# Designing a minibinder against human Hikeshi

The target is human protein Hikeshi (HIKESHI).

Target sequence: MFGCLVAGRLVQTAAQQVAEDKFVFDLPDYESINHVVVFMLGTIPFPEGMGGSVYFSYPDSNGMPVWQLLGFVTNGKPSAIFKISGLKSGEGSQHPFGAMNIVRTPSVAQIGISVELLDSMAQQTPVGNAAVSSVDSFTQFTQKMLDNFYNFASSFAVSQAQMTPSPSEMFIPANVVLKWYENFQRRLAQNPLFW

Starting binder: SPIQEEFEKLMERAEYYFEFAEKYYELGDKEYALLFFQFAARLFRKAAELAKKNNDPESYKEAIEYAEEAQKYAEEIQKELEK

This is the structural model for those sequences.
Amino acid sequence: MFGCLVAGRLVQTAAQQVAEDKFVFDLPDYESINHVVVFMLGTIPFPEGMGGSVYFSYPDSNGMPVWQLLGFVTNGKPSAIFKISGLKSGEGSQHPFGAMNIVRTPSVAQIGISVELLDSMAQQTPVGNAAVSSVDSFTQFTQKMLDNFYNFASSFAVSQAQMTPSPSEMFIPANVVLKWYENFQRRLAQNPLFW
Amino acid sequence: SPIQEEFEKLMERAEYYFEFAEKYYELGDKEYALLFFQFAARLFRKAAELAKKNNDPESYKEAIEYAEEAQKYAEEIQKELEK
């Protein structure tokens, strides 16, 4: 199963399965998105000799879907970052989703993942600017962001005896998430590489 | 001619993936570098098969040499990842 992450948004792990071998994530407000992370959840690998082709779809001026091949995920490359900011006015590519009955909102883009043979994937050509990115820097940023959030939020955790009759639960004051978000945004704006 | 056209398309795509692999390796993405060297090697081998079918030993030799080079890089990167 797959996950989809956009910086500043909650991770999506509940893909819409539109066929046995095809999965879709919705991306609302797609015009504000610069990068997207697609990853395997790590519990079920691809079958031997197979991998995932990752597509980005947005509506054209007529409201018709435009699909572009971003790249791939495989057992050897289980997560990848794709730049999509330059693709929103780009050319469509051939894709396996054209005959599918996929629920679509005109203002919402989609990430499509098609499970395919590696030999078939090798014969495809990703769109150029999506396939070249500062993947290691963005992946490291994403990891550091998650670590920073966990450490910050954990420092405000309260004991079960202090807050609730459910002693096995941990609680975080509601404002901690907002405070973390504001601190992280400020630090990133001051130094994009602070992480 | 149709076989020659397919050969040329495979060689171009294989070279594209070979260059992609080199670029990702320089960026430190060894996993994508490995994947794309493997893709290049697969395509160069397919191109060599077409050259052999077309009785073109010069193109066959060229495609096989590129396939072996791509495979060599893939194997080296695989060892790096296993460390």
């Amino acid at each position: 199963m797959f996950g989809c992450l956009v910086a500043g948004r909650l991770v999506q792990t509940a893909a819409q399965q539109v066929a046995e071998d095809k999965f879709v994530f919705d991306l609302p407000d797609y015009e504000s998105i610069n990068h997207v992370v697609v990853f395997m959840l790590g519990t079920i690998p691809f079958p031997e000799g197979m991998g995932g082709s990752v597509y980005f779809s947005y509506p054209d001026s007529n409201g018709m879907p435009v699909w572009q091949l971003l790249g791939f995920v495989t057992n050897g490359k289980p997560s990848a970052i794709f730049k999509i900011s330059g693709l929103k006015s780009g050319e469509g590519s051939q894709h396996p989703f054209g005959a599918m009955n996929i629920v679509r909102t005109p203002s919402v883009a989609q990430i499509g993942i098609s499970v395919e043979l590696l030999d078939s994937m090798a014969q495809q050509t990703p769109v150029g600017n999506a396939a070249v990115s500062s993947v290691d820097s963005f992946t490291q940023f994403t990891q550091k962001m998650l670590d920073n959030f966990y450490n910050f939020a954990s420092s405000f955790a309260v004991s079960q005896a202090q807050m609730t009759p459910s002693p096995s639960e941990m609680f975080i004051p509601a404002n901690v998430v907002l405070k973390w978000y504001e601190n992280f945004q400020r630090r990133l704006a001051q130094n994009p590489l602070f992480w | 001619s149709p076989i020659q056209e397919e050969f040329e398309k495979l060689m171009e795509r294989a070279e594209y993936y070979f260059e992609f692999a080199e670029k990702y390796y320089e960026l430190g993405d060894k996993e994508y570098a490995l994947l794309f060297f493997q893709f290049a090697a697969r395509l160069f081998r397919k191109a060599a098969e077409l050259a052999k079918k077309n009785n073109d030993p010069e193109s066959y030799k060229e495609a096989i040499e590129y396939a072996e080079e791509a495979q060599k890089y893939a194997e080296e990167i695989q060892k790096e990842l296993e460390k």

All structures and binding effects here, however plausible, are computed rather than measured.

## Variant 1

Problem: The starting binder is the first parent. What does Y16R/F20W/Q38E do to it?

Solution: Predicted binding is improved, and this variant becomes the parent. On binder helix 1, R16 keeps the tyrosine's contact with target T125, while the larger W20 reaches target P126, where F20 had no steady partner. Position 38, on helix 2, stays off the target. The added packing may explain the gain, but no change is isolated.

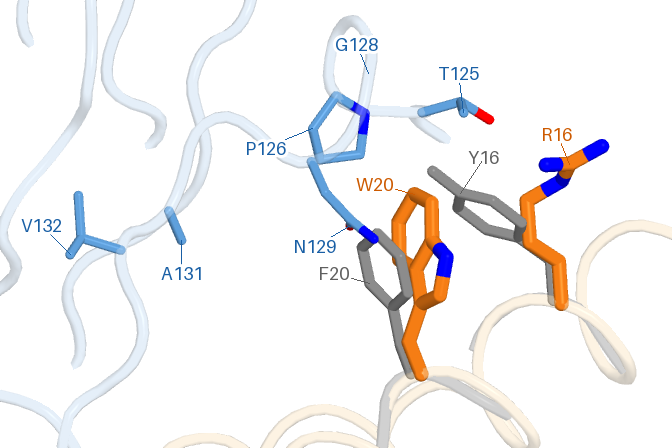
F20W and Y16R, with old side chains gray, new ones orange, and target residues, including T125 and P126, blue. Each close-up shows one of several predicted models, with close polar atoms joined by dashes; some don't hold up in repeat predictions, and the text doesn't count them.

## Variant 2

Problem: How does the parent respond to R16W/Y17H?

Solution: The variant is predicted to bind more weakly. W16 adds target P126, and H17 keeps the hydrogen bond to the target's Q124 backbone, but the smaller ring loses packing against A122 and P126. Binder W20 also leaves P126, and binder Y24 loses its bond to target A131.

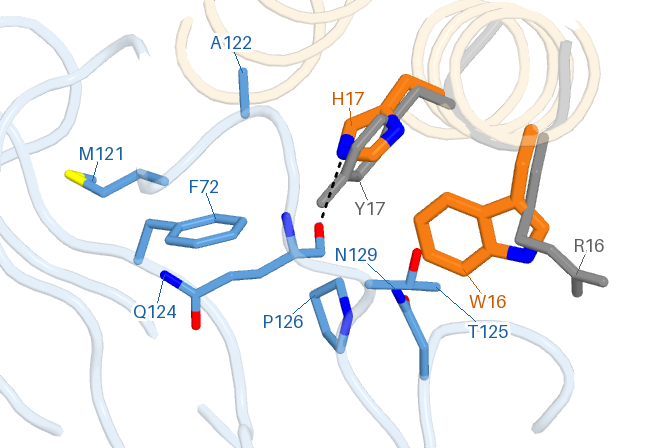
Y17H and R16W beside target A122, Q124, T125 and P126.

## Variant 3

Problem: What follows from D29S/Y32L?

Solution: A large predicted loss. In the parent, loop residue D29 forms a salt bridge with target K77, while Y32 on helix 2 hydrogen-bonds to the target's F72 backbone and rests against K77 and A131. Serine lacks the charge and leucine the hydroxyl, so either could be why the variant cannot be placed reliably.

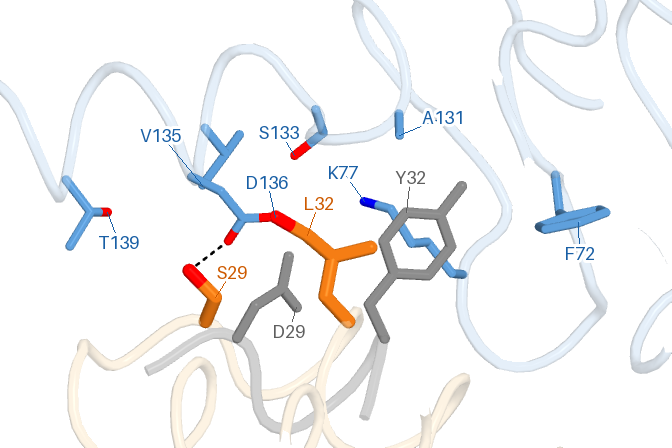
Y32L and D29S with target F72, K77 and A131.

## Variant 4

Problem: Does R16Y/Y24F alter predicted binding?

Solution: It is essentially unchanged, so the parent stays. Y16 touches target P126 as well as T125, while binder W20 loses P126. F24 lacks the hydroxyl that bonded to the target's A131 backbone and only grazes that residue. Gains and losses may cancel.

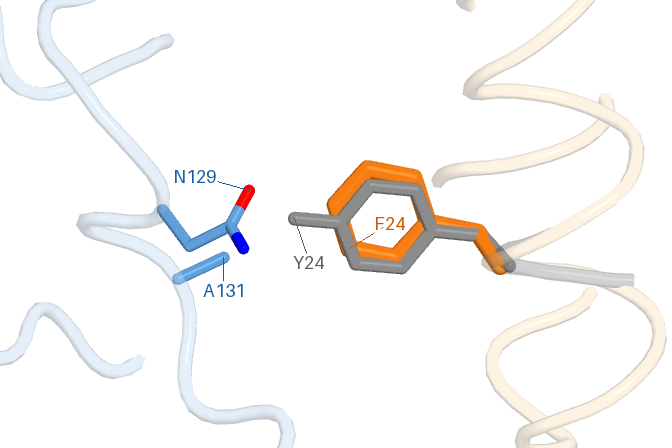
Y24F near target N129 and A131.

## Variant 5

Problem: What is the effect of K9Q/R16Y?

Solution: Predicted affinity is higher, and both changes are carried forward. Y16 again takes over target P126 from binder W20, but here binder Y24 remains and gains contact with target V132. Position 9 has no lasting target contact, so a ring lying against the T125–P126 loop is the likelier contributor.

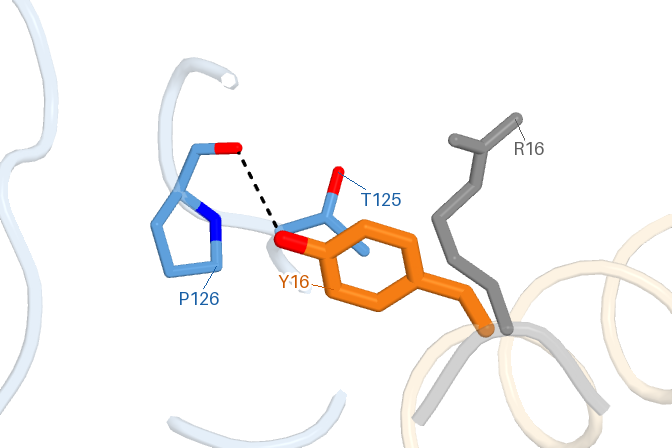
R16Y beside target T125 and P126.

## Variant 6

Problem: How does Q9K/Y17Q fare?

Solution: Predicted binding is sharply reduced, with no dependable bound arrangement. The parent's Y17 nestles among target F72, A122, T125 and P126 and bonds to the Q124 backbone. Glutamine can form hydrogen bonds but has no ring to fill this site, which probably matters more than the change at position 9.

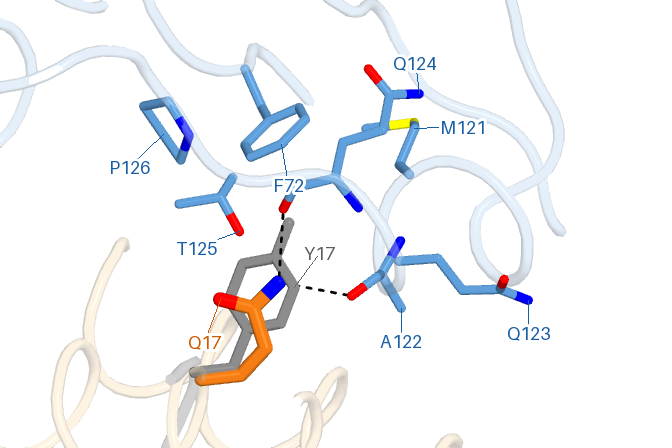
Y17Q with target F72, A122, Q124, T125 and P126.

## Variant 7

Problem: What happens with R13I/L27I/L43Y?

Solution: The predicted effect is strongly negative, and the binder's placement becomes uncertain. Isoleucine cannot reproduce the hydrogen bond from R13 to the target's Q123 backbone, and tyrosine may crowd target A122 and Q123, where L43 sat. Binder L27 only brushed target V135. The three effects cannot be separated.

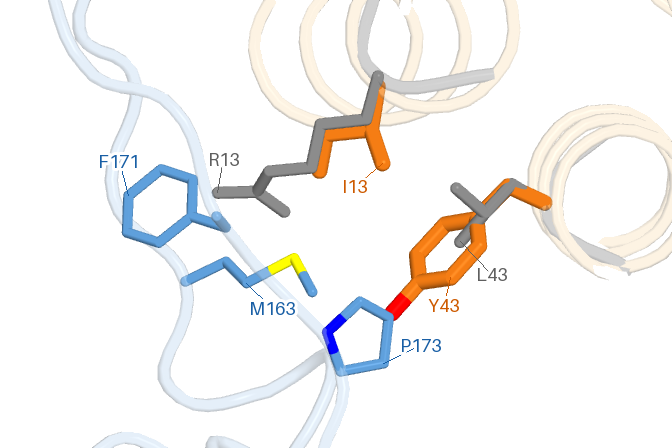
R13I and L43Y, with the old binder laid onto the new pose, near target M163, F171 and P173.

## Variant 8

Problem: How does Q9K/Y16R/K30Y compare with the parent?

Solution: Predicted affinity is lower. R16 gives up the packing on target T125 and P126, and positions 9 and 30 stay off the target. The binder shifts, gaining polar contacts, including a salt bridge from its E31 to target K77, but its Y17 leaves target F72 and P126. The new bonds apparently do not repay the lost packing.

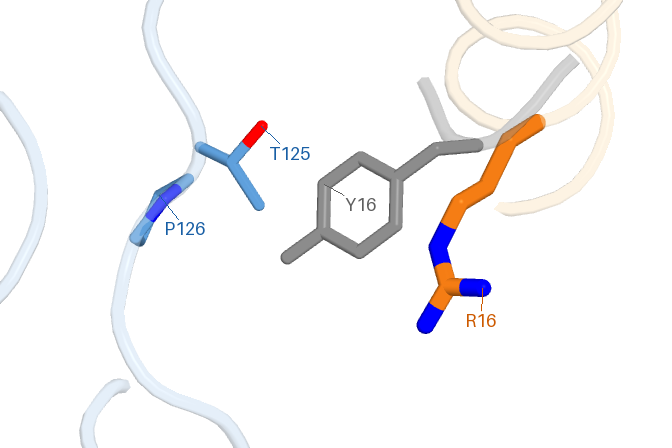
Y16R with target T125 and P126.

## Variant 9

Problem: What does Q9K/R45K do?

Solution: Predicted affinity is about the same, and the parent is kept. Neither position holds a target contact before or after. Binder Y24 loses its contact with target V132 at no evident cost.

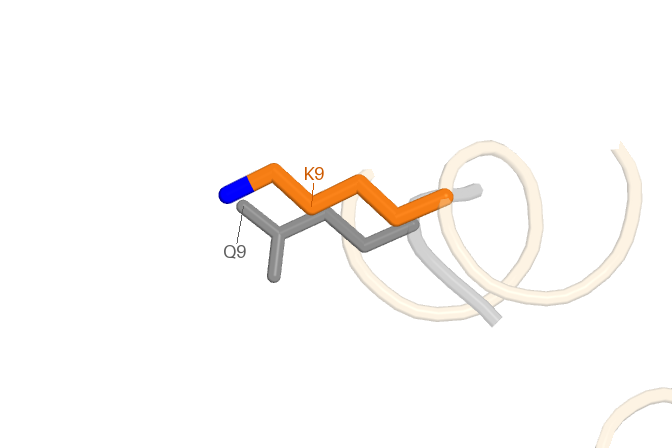
Q9K, with no target residue close enough to draw.

## Variant 10

Problem: What is predicted for Q9K/Y16W/L43V?

Solution: This variant is predicted to bind more tightly and becomes the parent. W16 covers target T125 and P126 with a broader ring. The smaller V43 keeps target A122 but releases Q123, which gains hydrogen bonds from binder R13 and K46. Both the larger ring and the room left for polar partners may help.

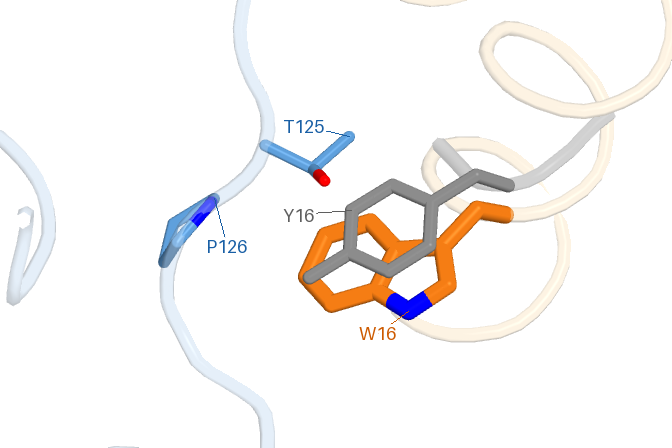
Y16W beside target T125 and P126.

## Variant 11

Problem: What does the single change F39W bring?

Solution: Predicted affinity is far lower, and no reliable pose emerges. F39, on helix 2, fits among target F72, L118, M121 and A122. Tryptophan is probably too bulky for this hydrophobic pocket.

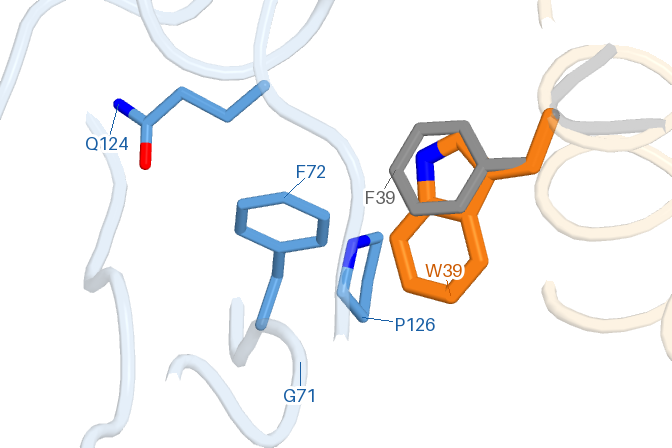
F39W, with the old binder laid onto the new pose, near target G71, F72, Q124 and P126.

## Variant 12

Problem: How does Y17H fare alone?

Solution: The predicted effect is neutral, so the parent stays. H17 loses packing on target F72, A122 and P126 but keeps T125, and it bonds to the backbone of A122 as well as Q124. Hydrogen bonding seems to compensate for the smaller ring, which cautions against blaming histidine alone for variant 2.

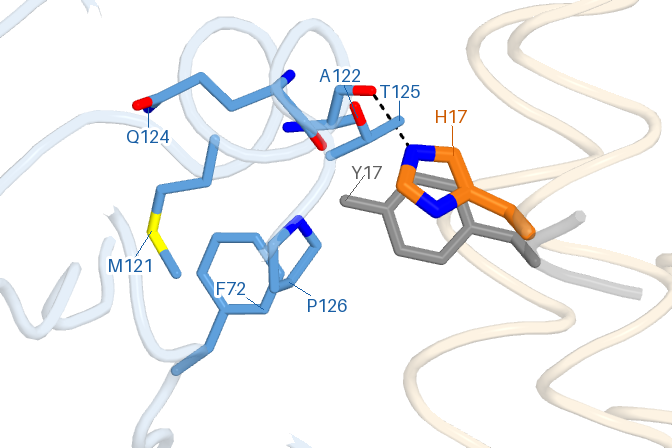
Y17H among target F72, A122, Q124, T125 and P126.

## Variant 13

Problem: What results from Y17H/F36Y?

Solution: Predicted binding is about level with the parent, which is retained. H17 makes the same contacts as in variant 12, and Y36 lies against target F72 as F36 did. Binder W20 and Y24 pick up target N129, while other loop contacts are lost.

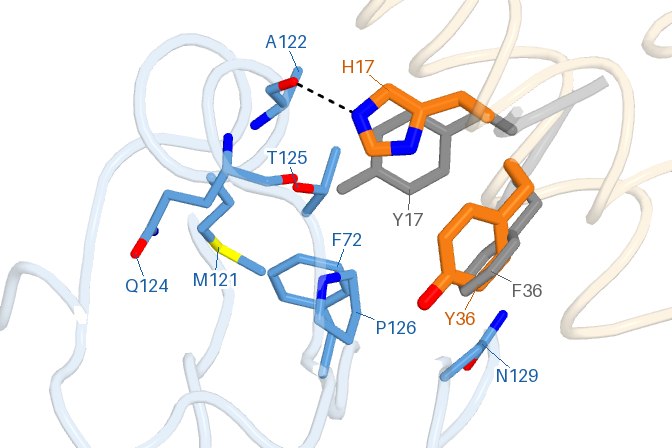
Y17H and F36Y with target F72, A122, Q124 and N129.

## Variant 14

Problem: What is the effect of Y17H/L27W/F36Y?

Solution: A predicted gain, and all three changes enter the parent. H17 and Y36 behave as before, while W27 spreads over target A131, V132 and S133, where L27 had no steady contact. Only L27W distinguishes this from variant 13, so it earns the credit in this background, probably by extending the interface along the loop.

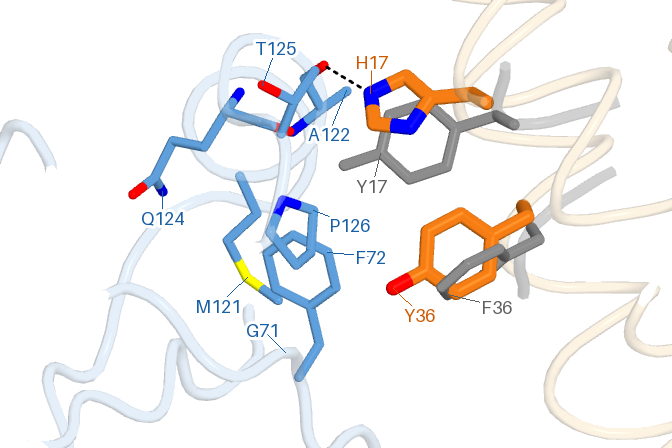
Y17H and F36Y with target F72, A122, Q124 and T125.

## Variant 15

Problem: How does the parent respond to W16H/K23R/W27M?

Solution: Predicted binding is reduced. H16 keeps target T125 but loses P126, M27 retains only target S133, and R23 finds no partner. Binder W20 also loses its loop contacts, and binder H17 its bond to target Q124. Smaller side chains at 16 and 27 appear to cover the loop less well.

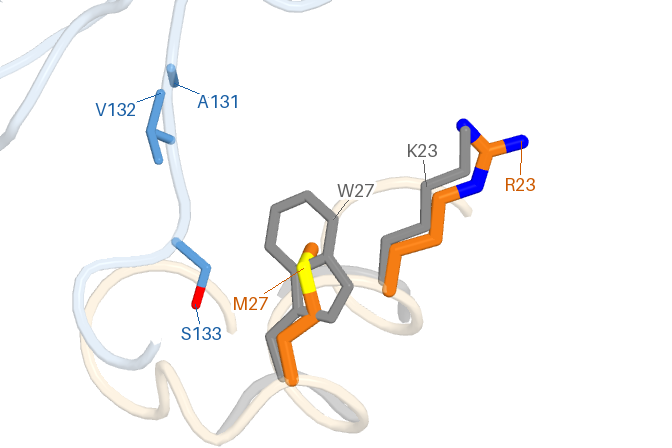
W27M and K23R near target A131, V132 and S133.

## Variant 16

Problem: What happens with W20F/K23R/W27M?

Solution: The variant is predicted to bind much more weakly. F20 keeps target A131 and trades G128 for V132, which R23 also touches. M27 leaves the target's A131–S133 stretch and only skims V135, and binder F39 loses target L118. Removing both tryptophans is a plausible cause, though with other contacts gained, the size of the loss is not fully explained.

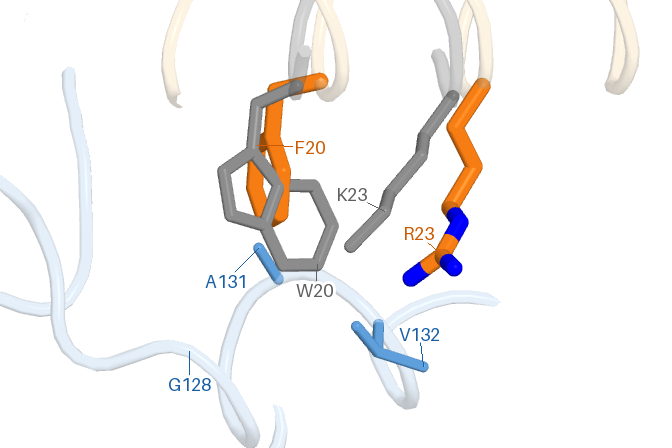
W20F and K23R near target G128, A131 and V132.

## What the target asks of a binder

The best design is variant 14, predicted to bind far more tightly than the start, with a confidently modelled interface. It carries Y16W/Y17H/F20W/L27W/F36Y/Q38E/L43V.

Final sequence: SPIQEEFEKLMERAEWHFEWAEKYYEWGDKEYALLYFEFAARVFRKAAELAKKNNDPESYKEAIEYAEEAQKYAEEIQKELEK

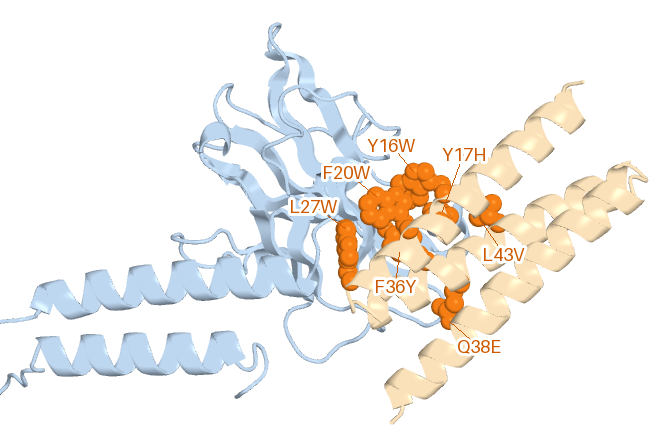
The final complex, with the target pale blue, the binder pale orange, and side chains that differ from the start as orange spheres.

On binder helix 1, the predictions favor broad aromatic side chains along the target loop from T125 to S133: tryptophan at 16, 20 and 27, with the cleanest evidence at 27. Position 17 suits a ring that can also bond to the target backbone, either tyrosine or histidine, and R13 supplies hydrogen bonds to target Q123.

On helix 2, they favor phenylalanine at 39 in the hydrophobic pocket, Y32 bonded to the target's F72 backbone, and L35 and either phenylalanine or tyrosine at 36 against F72. A modest aliphatic side chain at 43 suits target A122. Binder D29 and R42 provide charges complementary to target K77 and D119.

The predictions argue most directly against tryptophan at 39. From combined changes, they also disfavor glutamine at 17, shrinking the loop-facing tryptophans, removing D29 together with Y32, and losing R13 while enlarging position 43. Positions away from the interface, such as 9 and 45, appear to matter little.